Side-chain replacements in a minibinder for a Burkholderiaceae DNA-binding protein

The target is a DNA-binding protein from Burkholderiaceae, or possibly one domain of it. Its site combines an alanine-rich helical face with neighboring loops and strands that carry several charged side chains. The binder is a helical minibinder of 67 residues.

Target sequence: MTGEAELAARIAQTACQIREWCQRNDYAITIDDCIPERAAARVLGYRSPDALRKQVSDGRNLMNYRLRGNVRHYPVLDVARIIEAGWNRNGK

Starting binder sequence: DLEEAKKMFEKMSEEQLQQAKDVLIILLMFYMEKEEHHHNHEVRRIASFLAQLIPIVMNILQRKRNQ

The two are predicted to dock like this:
């Protein structure tokens, strides 16, 4: 299995954990598998949804989002990708 | 349907499950790259479905290997 395939499998597993966490905490998951900004901020460890919003707007966090009303929603797969991309796999 | 897919995977041999896992991972890689370039909601739904299947297959495969 290539390193890219290993990353994809880890992203899929992390996405599963995110979905379970959202269900336990009563965050709605949209039909196209997105979660509201406040849930994404908590999962990613931001101080507030505004901190996440600013980093995404500034291009420092490369996640896609869609608006549902005035609330940004982020794909679970994007949130999982950010989590997995943040690890130093070689220990450096 | 995730429940029907799970029933199907439960009937598969260890060898078939390994092959299914490998194919699903390749498809997920393809659809994640496609979604990045096109930002299509249907592509995202397919990627999400594939991403949900992979842990199911892996869990079943691990359980069968432990028997």
């Amino acid at each position: 299995m290539t390193g890219e395939a290993e990353l994809a499998a880890r992203i899929a597993q992390t996405a599963c954990q995110i979905r379970e966490w959202c269900q336990r905490n009563d965050y709605a998951i949209t039909i196209d598998d997105c979660i509201p900004e406040r849930a994404a901020a908590r999962v990613l460890g931001y101080r507030s949804p505004d901190a996440l919003r600013k980093q995404v707007s500034d291009g420092r966090n490369l996640m896609n989002y869609r608006l549902r009303g005035n609330v940004r929603h982020y794909p679970v797969l994007d949130v999982a990708r950010i989590i997995e991309a943040g690890w130093n796999r070689n220990g450096k | 349907d995730l429940e029907e897919a799970k029933k199907m995977f439960e009937k598969m041999s260890e060898e078939q499950l390994q092959q299914a896992k490998d194919v699903l991972i390749i498809l997920l890689m393809f659809y994640m790259e496609k979604e990045e370039h096109h930002h299509n909601h249907e592509v995202r739904r397919i990627a999400s479905f594939l991403a949900q299947l992979i842990p199911i297959v892996m869990n079943i495969l691990q359980r069968k290997r432990n028997q």

The binder's second and third helices face the target's helical surface around A5, A8 and A12, and the third also reaches the loop bearing target D32 and D33. All structures and outcomes here are computed by a model, so they are plausible but have not been measured. Each candidate is made from, and compared with, the best design so far, called the working design.

Q: Binder L28, in the second helix, rests against target A8. What does L28R do?

A: The predicted effect is negative, and the model cannot place the binder with confidence. Alanine offers only a methyl group, so a charge brought against it probably loses water without gaining a partner.

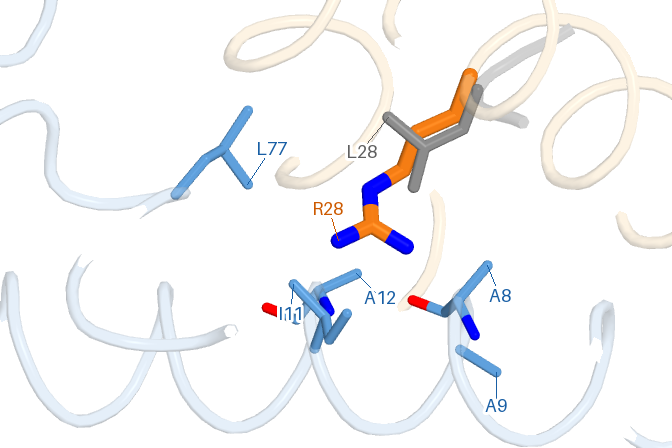
L28R is overlaid on the earlier pose near target A8, I11 and L77, with the old side chain gray, the new one orange and target residues blue. In every panel, a dashed line is a polar contact in that particular model; the text follows the consensus of the predictions, so the two can differ.

Q: Binder R45, in the third helix, only grazes target I31 and D32. How does R45W fare?

A: It comes out behind in the prediction, with no reliable binding arrangement. Even a light contact may matter here, since a flexible positive side chain suits an acidic loop better than a bulky aromatic ring.

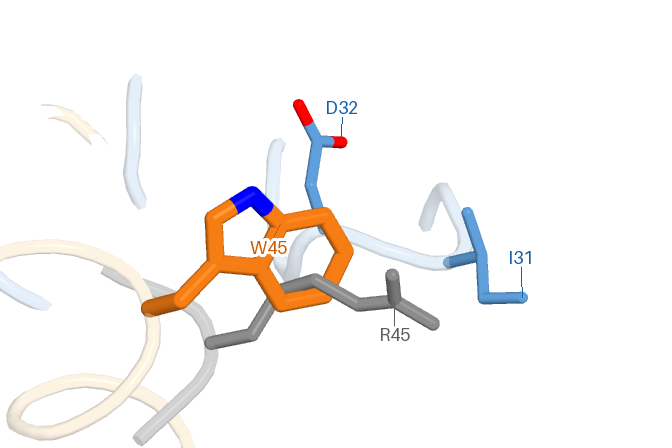
R45W is shown beside target I31 and D32.

Q: Binder M29, in the second helix, lies against target E4 and A5. What follows from M29A?

A: The modelled interaction gets weaker, and the binder's placement becomes uncertain. Alanine is presumably too short to cover the surface that methionine reaches.

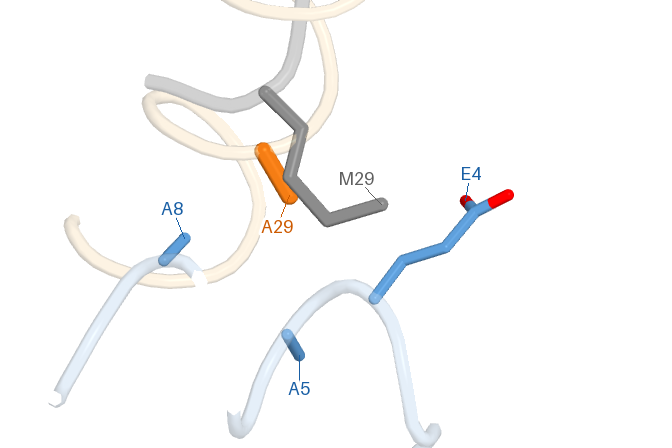
M29A is shown with target E4, A5 and A8.

Q: M29Q puts an amide of similar length where methionine meets target E4 and A5. What is the result?

A: This candidate underperforms in silico and has no dependable pose. Length alone seems insufficient, which suggests that methionine's nonpolar character also counts.

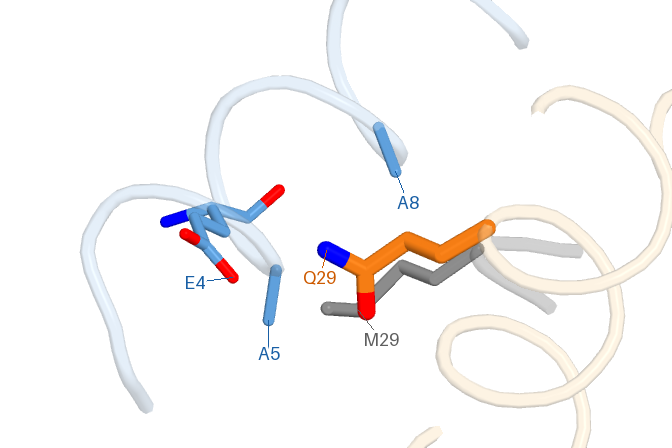
M29Q appears next to target E4, A5 and A8.

Q: L28Q swaps the leucine on target A8 for a neutral, polar side chain. How does it compare?

A: It is computed to be unfavorable, and the model is unsure where the binder sits. With arginine and glutamine both behind leucine, the likely need is for a hydrophobic group against A8.

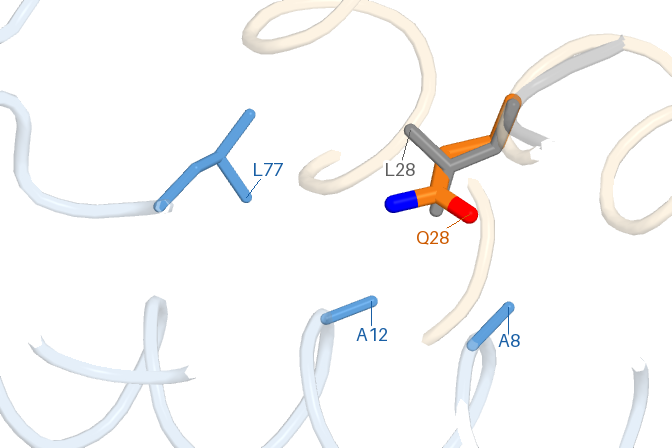
L28Q is overlaid on the earlier pose with target A8, A12 and L77.

Q: Binder E36, in the second helix, has no consistent contact with the target. What does E36R do?

A: The predicted effect is positive, and R36 joins the working design. The arginine has no consistent partner either, so the contacts do not explain the gain. A change in the binder's overall charge or helix stability is possible.

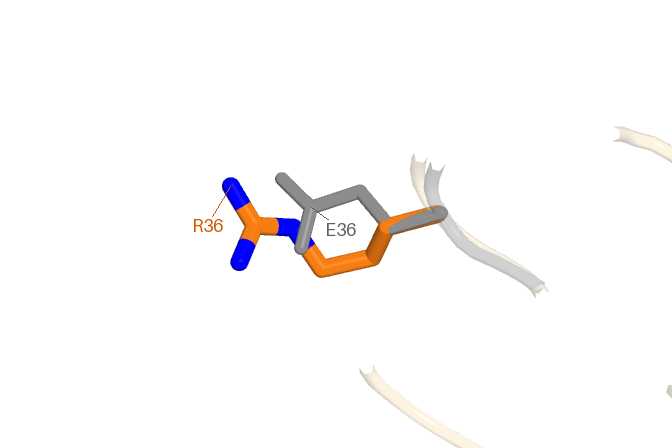
E36R is shown with no target residue close enough to draw.

Q: Binder A47, in the third helix, just brushes target L77. What happens with A47L?

A: The modelled interaction gets much weaker, and no trustworthy pose emerges. Two leucines are chemically compatible, but there may be no room for the larger side chain.

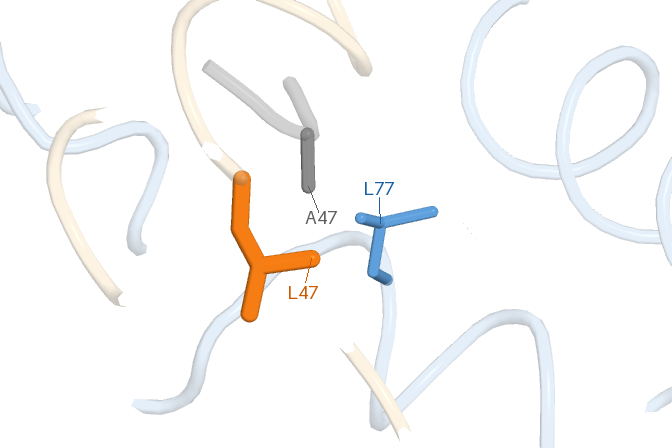
A47L is shown beside target L77.

Q: M29S places a small hydroxyl side chain where methionine touches target E4 and A5. How does it fare?

A: It comes out far behind in the prediction, without a settled position on the target. Serine gives up both reach and hydrophobicity, which may explain why it costs more than alanine or glutamine.

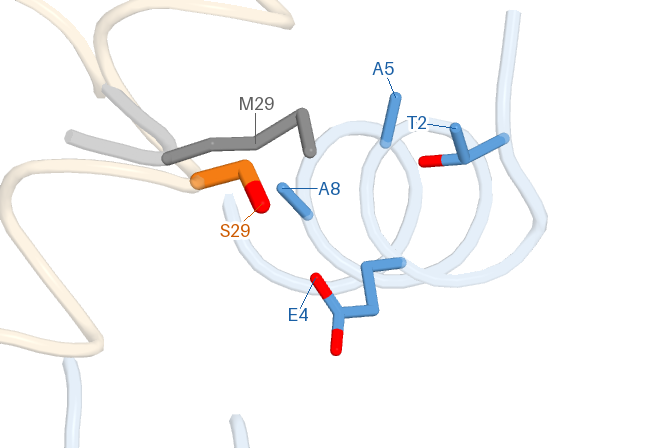
M29S is shown with target T2, E4, A5 and A8.

Q: In the second helix, binder K34 has no regular target contact, and E35 sits near the like charge of target D78. What do K34L and E35D do together?

A: The prediction is essentially unchanged, and neither replacement is kept. L34 still finds no steady partner, and D35 remains near D78. The interface apparently changes little, although opposing effects could cancel.

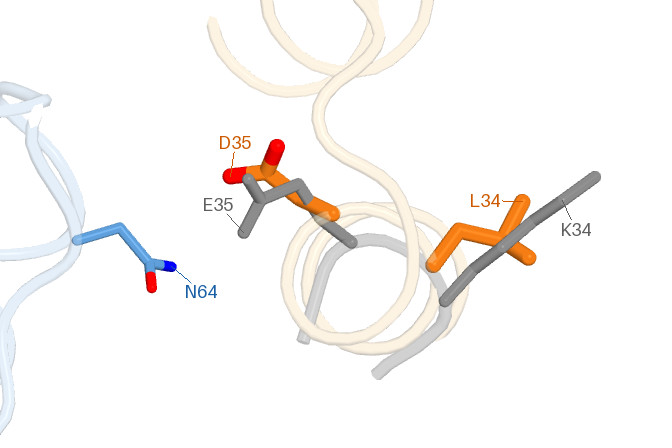
K34L and E35D are shown with target N64.

Q: A47E puts an acid in place of the alanine at the edge of target L77. What is the outcome?

A: It is computed to be strongly unfavorable, and the binder cannot be placed reliably. Leucine and glutamate both fall far behind here, so size is the likely shared problem, perhaps compounded by charge beside a hydrophobic residue.

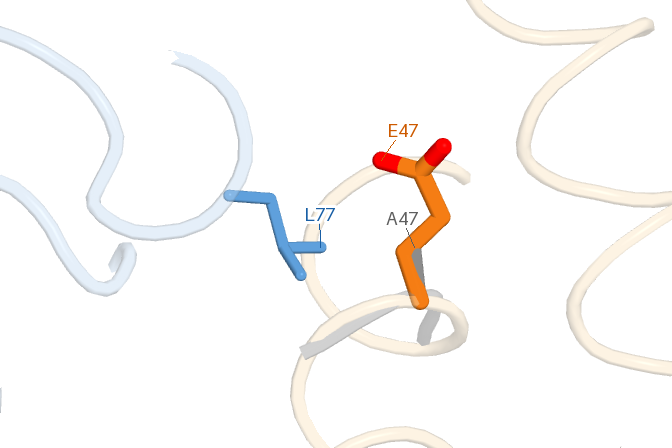
A47E appears next to target L77.

Q: Binder A51, in the third helix, sits against target A12. What does A51L do?

A: The predicted effect is strongly negative, and the pose becomes uncertain. Facing alanines let helices approach closely, and leucine probably wedges them apart.

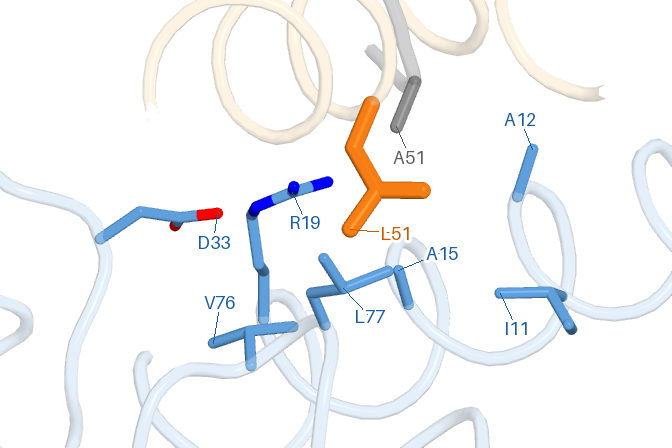
A51L is shown among target residues including I11, A12, A15 and L77.

Q: Binder R44, in the third helix, forms a salt bridge with target D32 and lies against C34 and P75. What follows from R44G?

A: This candidate underperforms badly in silico, with no convincing placement. Glycine can supply neither the charge pairing nor the packing, and it may also loosen the helix.

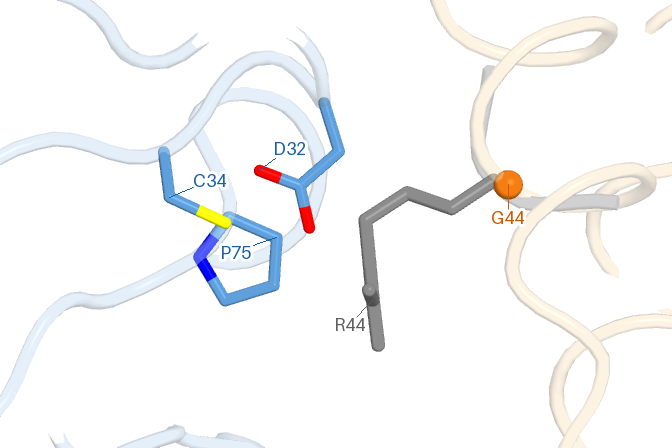
R44G is overlaid on the earlier pose with target D32, C34 and P75.

Q: Binder I25, in the second helix, touches target A5. How does I25V compare?

A: The modelled interaction gets weaker. Valine still touches A5, but with one carbon fewer it probably covers that surface less fully.

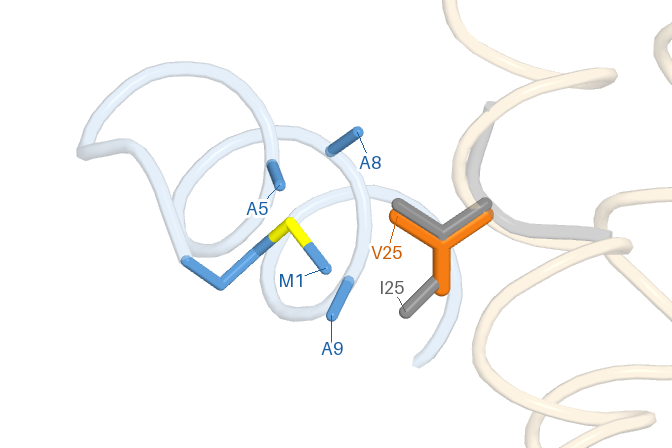
I25V is shown with target M1, A5, A8 and A9.

Q: M29N sets a short amide where methionine lies on target E4 and A5. What is the result?

A: The prediction puts it far behind. N29 only skims target E4, A5 and A8, while binder R36 now lies near the like charge of target R81. As with serine, a short polar side chain seems unable to replace methionine's packing.

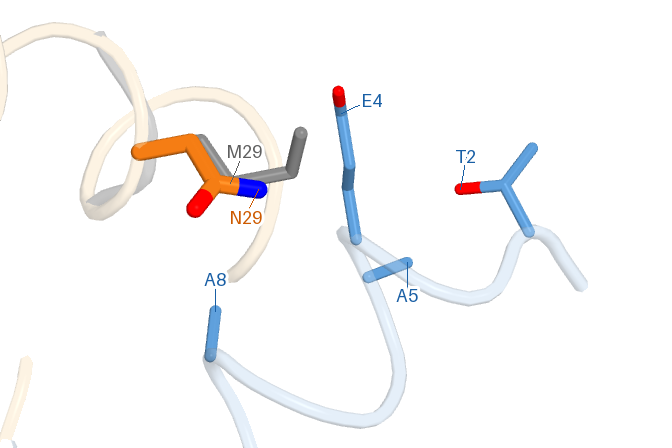
M29N appears with target T2, E4, A5 and A8.

Q: E35K reverses the charge of the binder glutamate that lies near the acidic target D78. What happens?

A: The predicted effect is strongly negative, and the model finds no dependable arrangement. Simple charge pairing would suggest a gain, so the listed proximity to D78 does not explain this result.

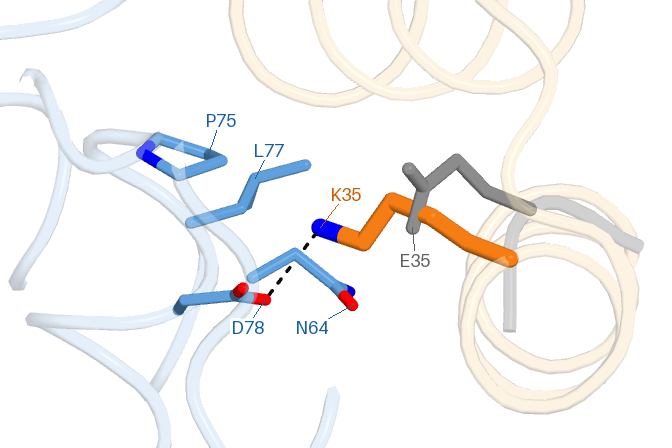
E35K is shown with target N64, P75, L77 and D78.

Q: Binder H39, in the loop between the second and third helices, rests on target N64. What does H39N do?

A: The modelled interaction gets much stronger, and N39 is carried forward. It keeps the N64 contact and adds a hydrogen bond to the backbone of target Y65. Elsewhere, binder M32 gains packing on target L77, the backbone of binder E35 hydrogen-bonds to N64, and binder R36 comes near the like-charged target R81. The compact amide probably anchors the loop and helps the second helix settle.

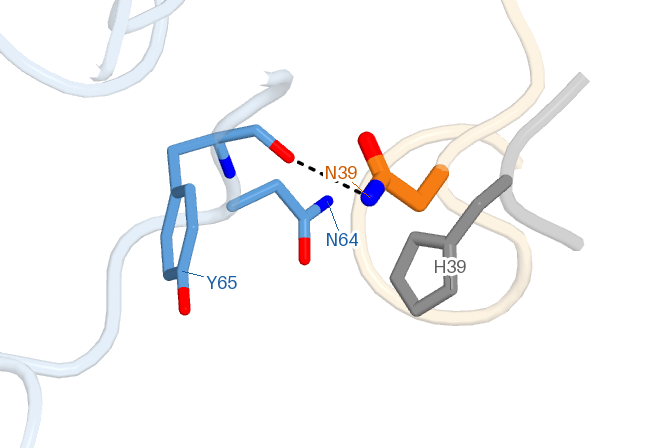
H39N is shown beside target N64 and Y65.

Q: Binder N39 touches target N64 and hydrogen-bonds to the Y65 backbone. How does the similarly sized replacement N39L fare?

A: It is computed to be highly unfavorable. Leucine still touches N64, but the bond to Y65 disappears, along with binder M32's packing on target I11 and L77 and the E35 backbone bond to N64. Since histidine also lacks the Y65 bond, a well-placed hydrogen-bonding group seems to be what counts.

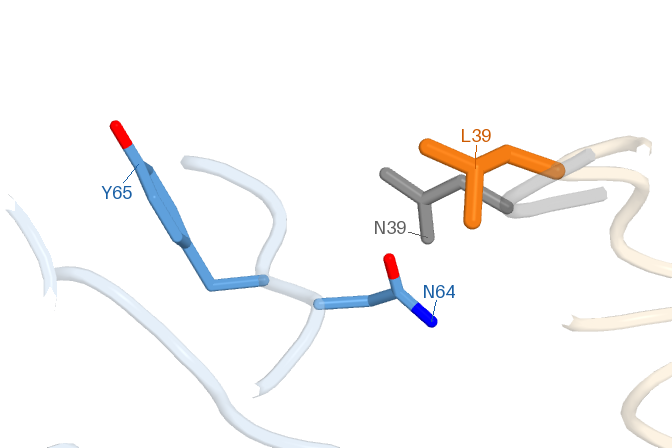
N39L is shown beside target N64 and Y65.

Q: In the third helix, binder E42 has no lasting target contact, while P55 lies on target A12 and Q13. What do E42K and P55V do together?

A: The pair comes out ahead in the prediction, and both enter the working design. K42 has no steady partner, V55 touches target C16 as well as A12 and Q13, and binder A51 loses a contact with target L77. Valine may pack better and regularize the helix by restoring the backbone NH that proline lacks. Lysine may also contribute through charge, so neither replacement can take the credit alone.

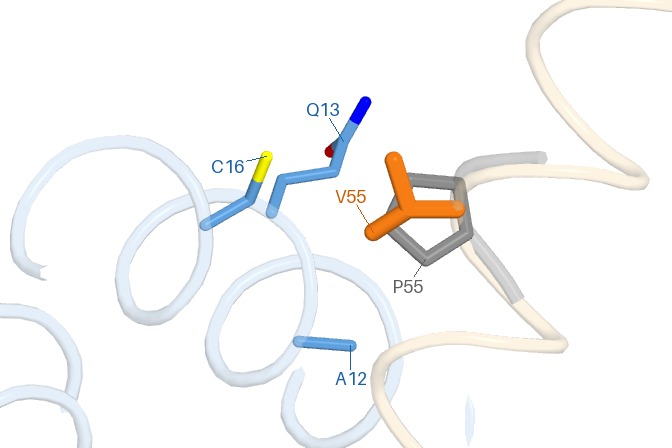
P55V is shown with target A12, Q13 and C16.

Q: Binder M29 now lies against target E4, A5 and A8. What does M29E do?

A: It underperforms by a wide margin in silico, and the binder's position is uncertain. Glutamate brings a charge against alanines and close to the acidic E4. Like the other replacements here, it lacks methionine's combination of length and hydrophobicity, the likely common cause.

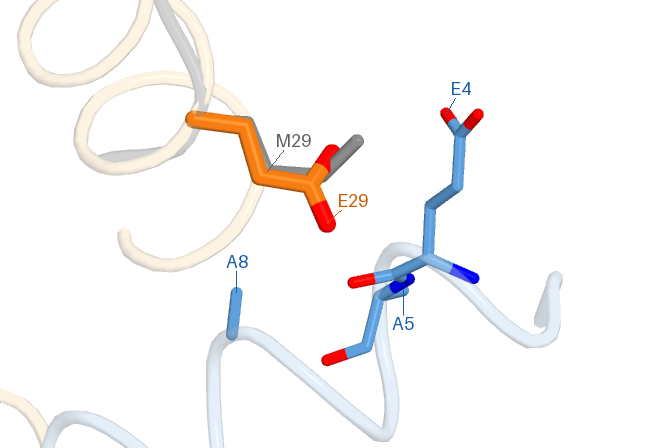
M29E is overlaid on the earlier pose with target E4, A5 and A8.

The best design overall carries E36R, H39N, E42K and P55V. It comes out far ahead of the starting binder in the prediction, and its interface is modelled with confidence.

Final binder sequence: DLEEAKKMFEKMSEEQLQQAKDVLIILLMFYMEKERHHNNHKVRRIASFLAQLIVIVMNILQRKRNQ

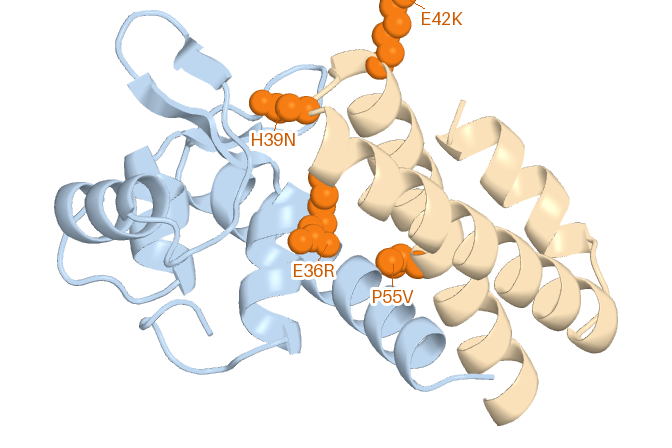
The final complex has the target in pale blue and the binder in pale orange, with side chains that differ from the start as orange spheres.

Against the target's alanine-rich helix, the predictions favor nonpolar side chains of well-matched size. Binder I25 covers A5, L28 covers A8, and M29 spans E4, A5 and A8, while M32, not itself varied, reaches A8, I11 and L77. Small residues are preferred at binder 47, near target L77, and at 51, opposite target A12. V55 fits against A12, Q13 and C16, though its predicted benefit is seen only together with K42.

Along the target's loops, the predictions favor specific polar partners: binder N39 for the Y65 backbone, R44 for D32, and R45 beside I31 and D32. Binder S48, also not varied, hydrogen-bonds to target R19 and D33. Arginine is preferred to glutamate at binder 36, where it ends up packing on target R81 and bonding through its backbone to N64. Binder E35 also hydrogen-bonds to N64 in the final model, despite the nearby D78.

The predictions argue against polar side chains at binder 28 and 29, shortening 25 or 29, enlarging 47 or 51, giving up the arginines at 44 and 45, and losing the hydrogen bond at 39. They also disfavor lysine at 35, a reminder that one nearby charge is too little evidence for choosing a replacement.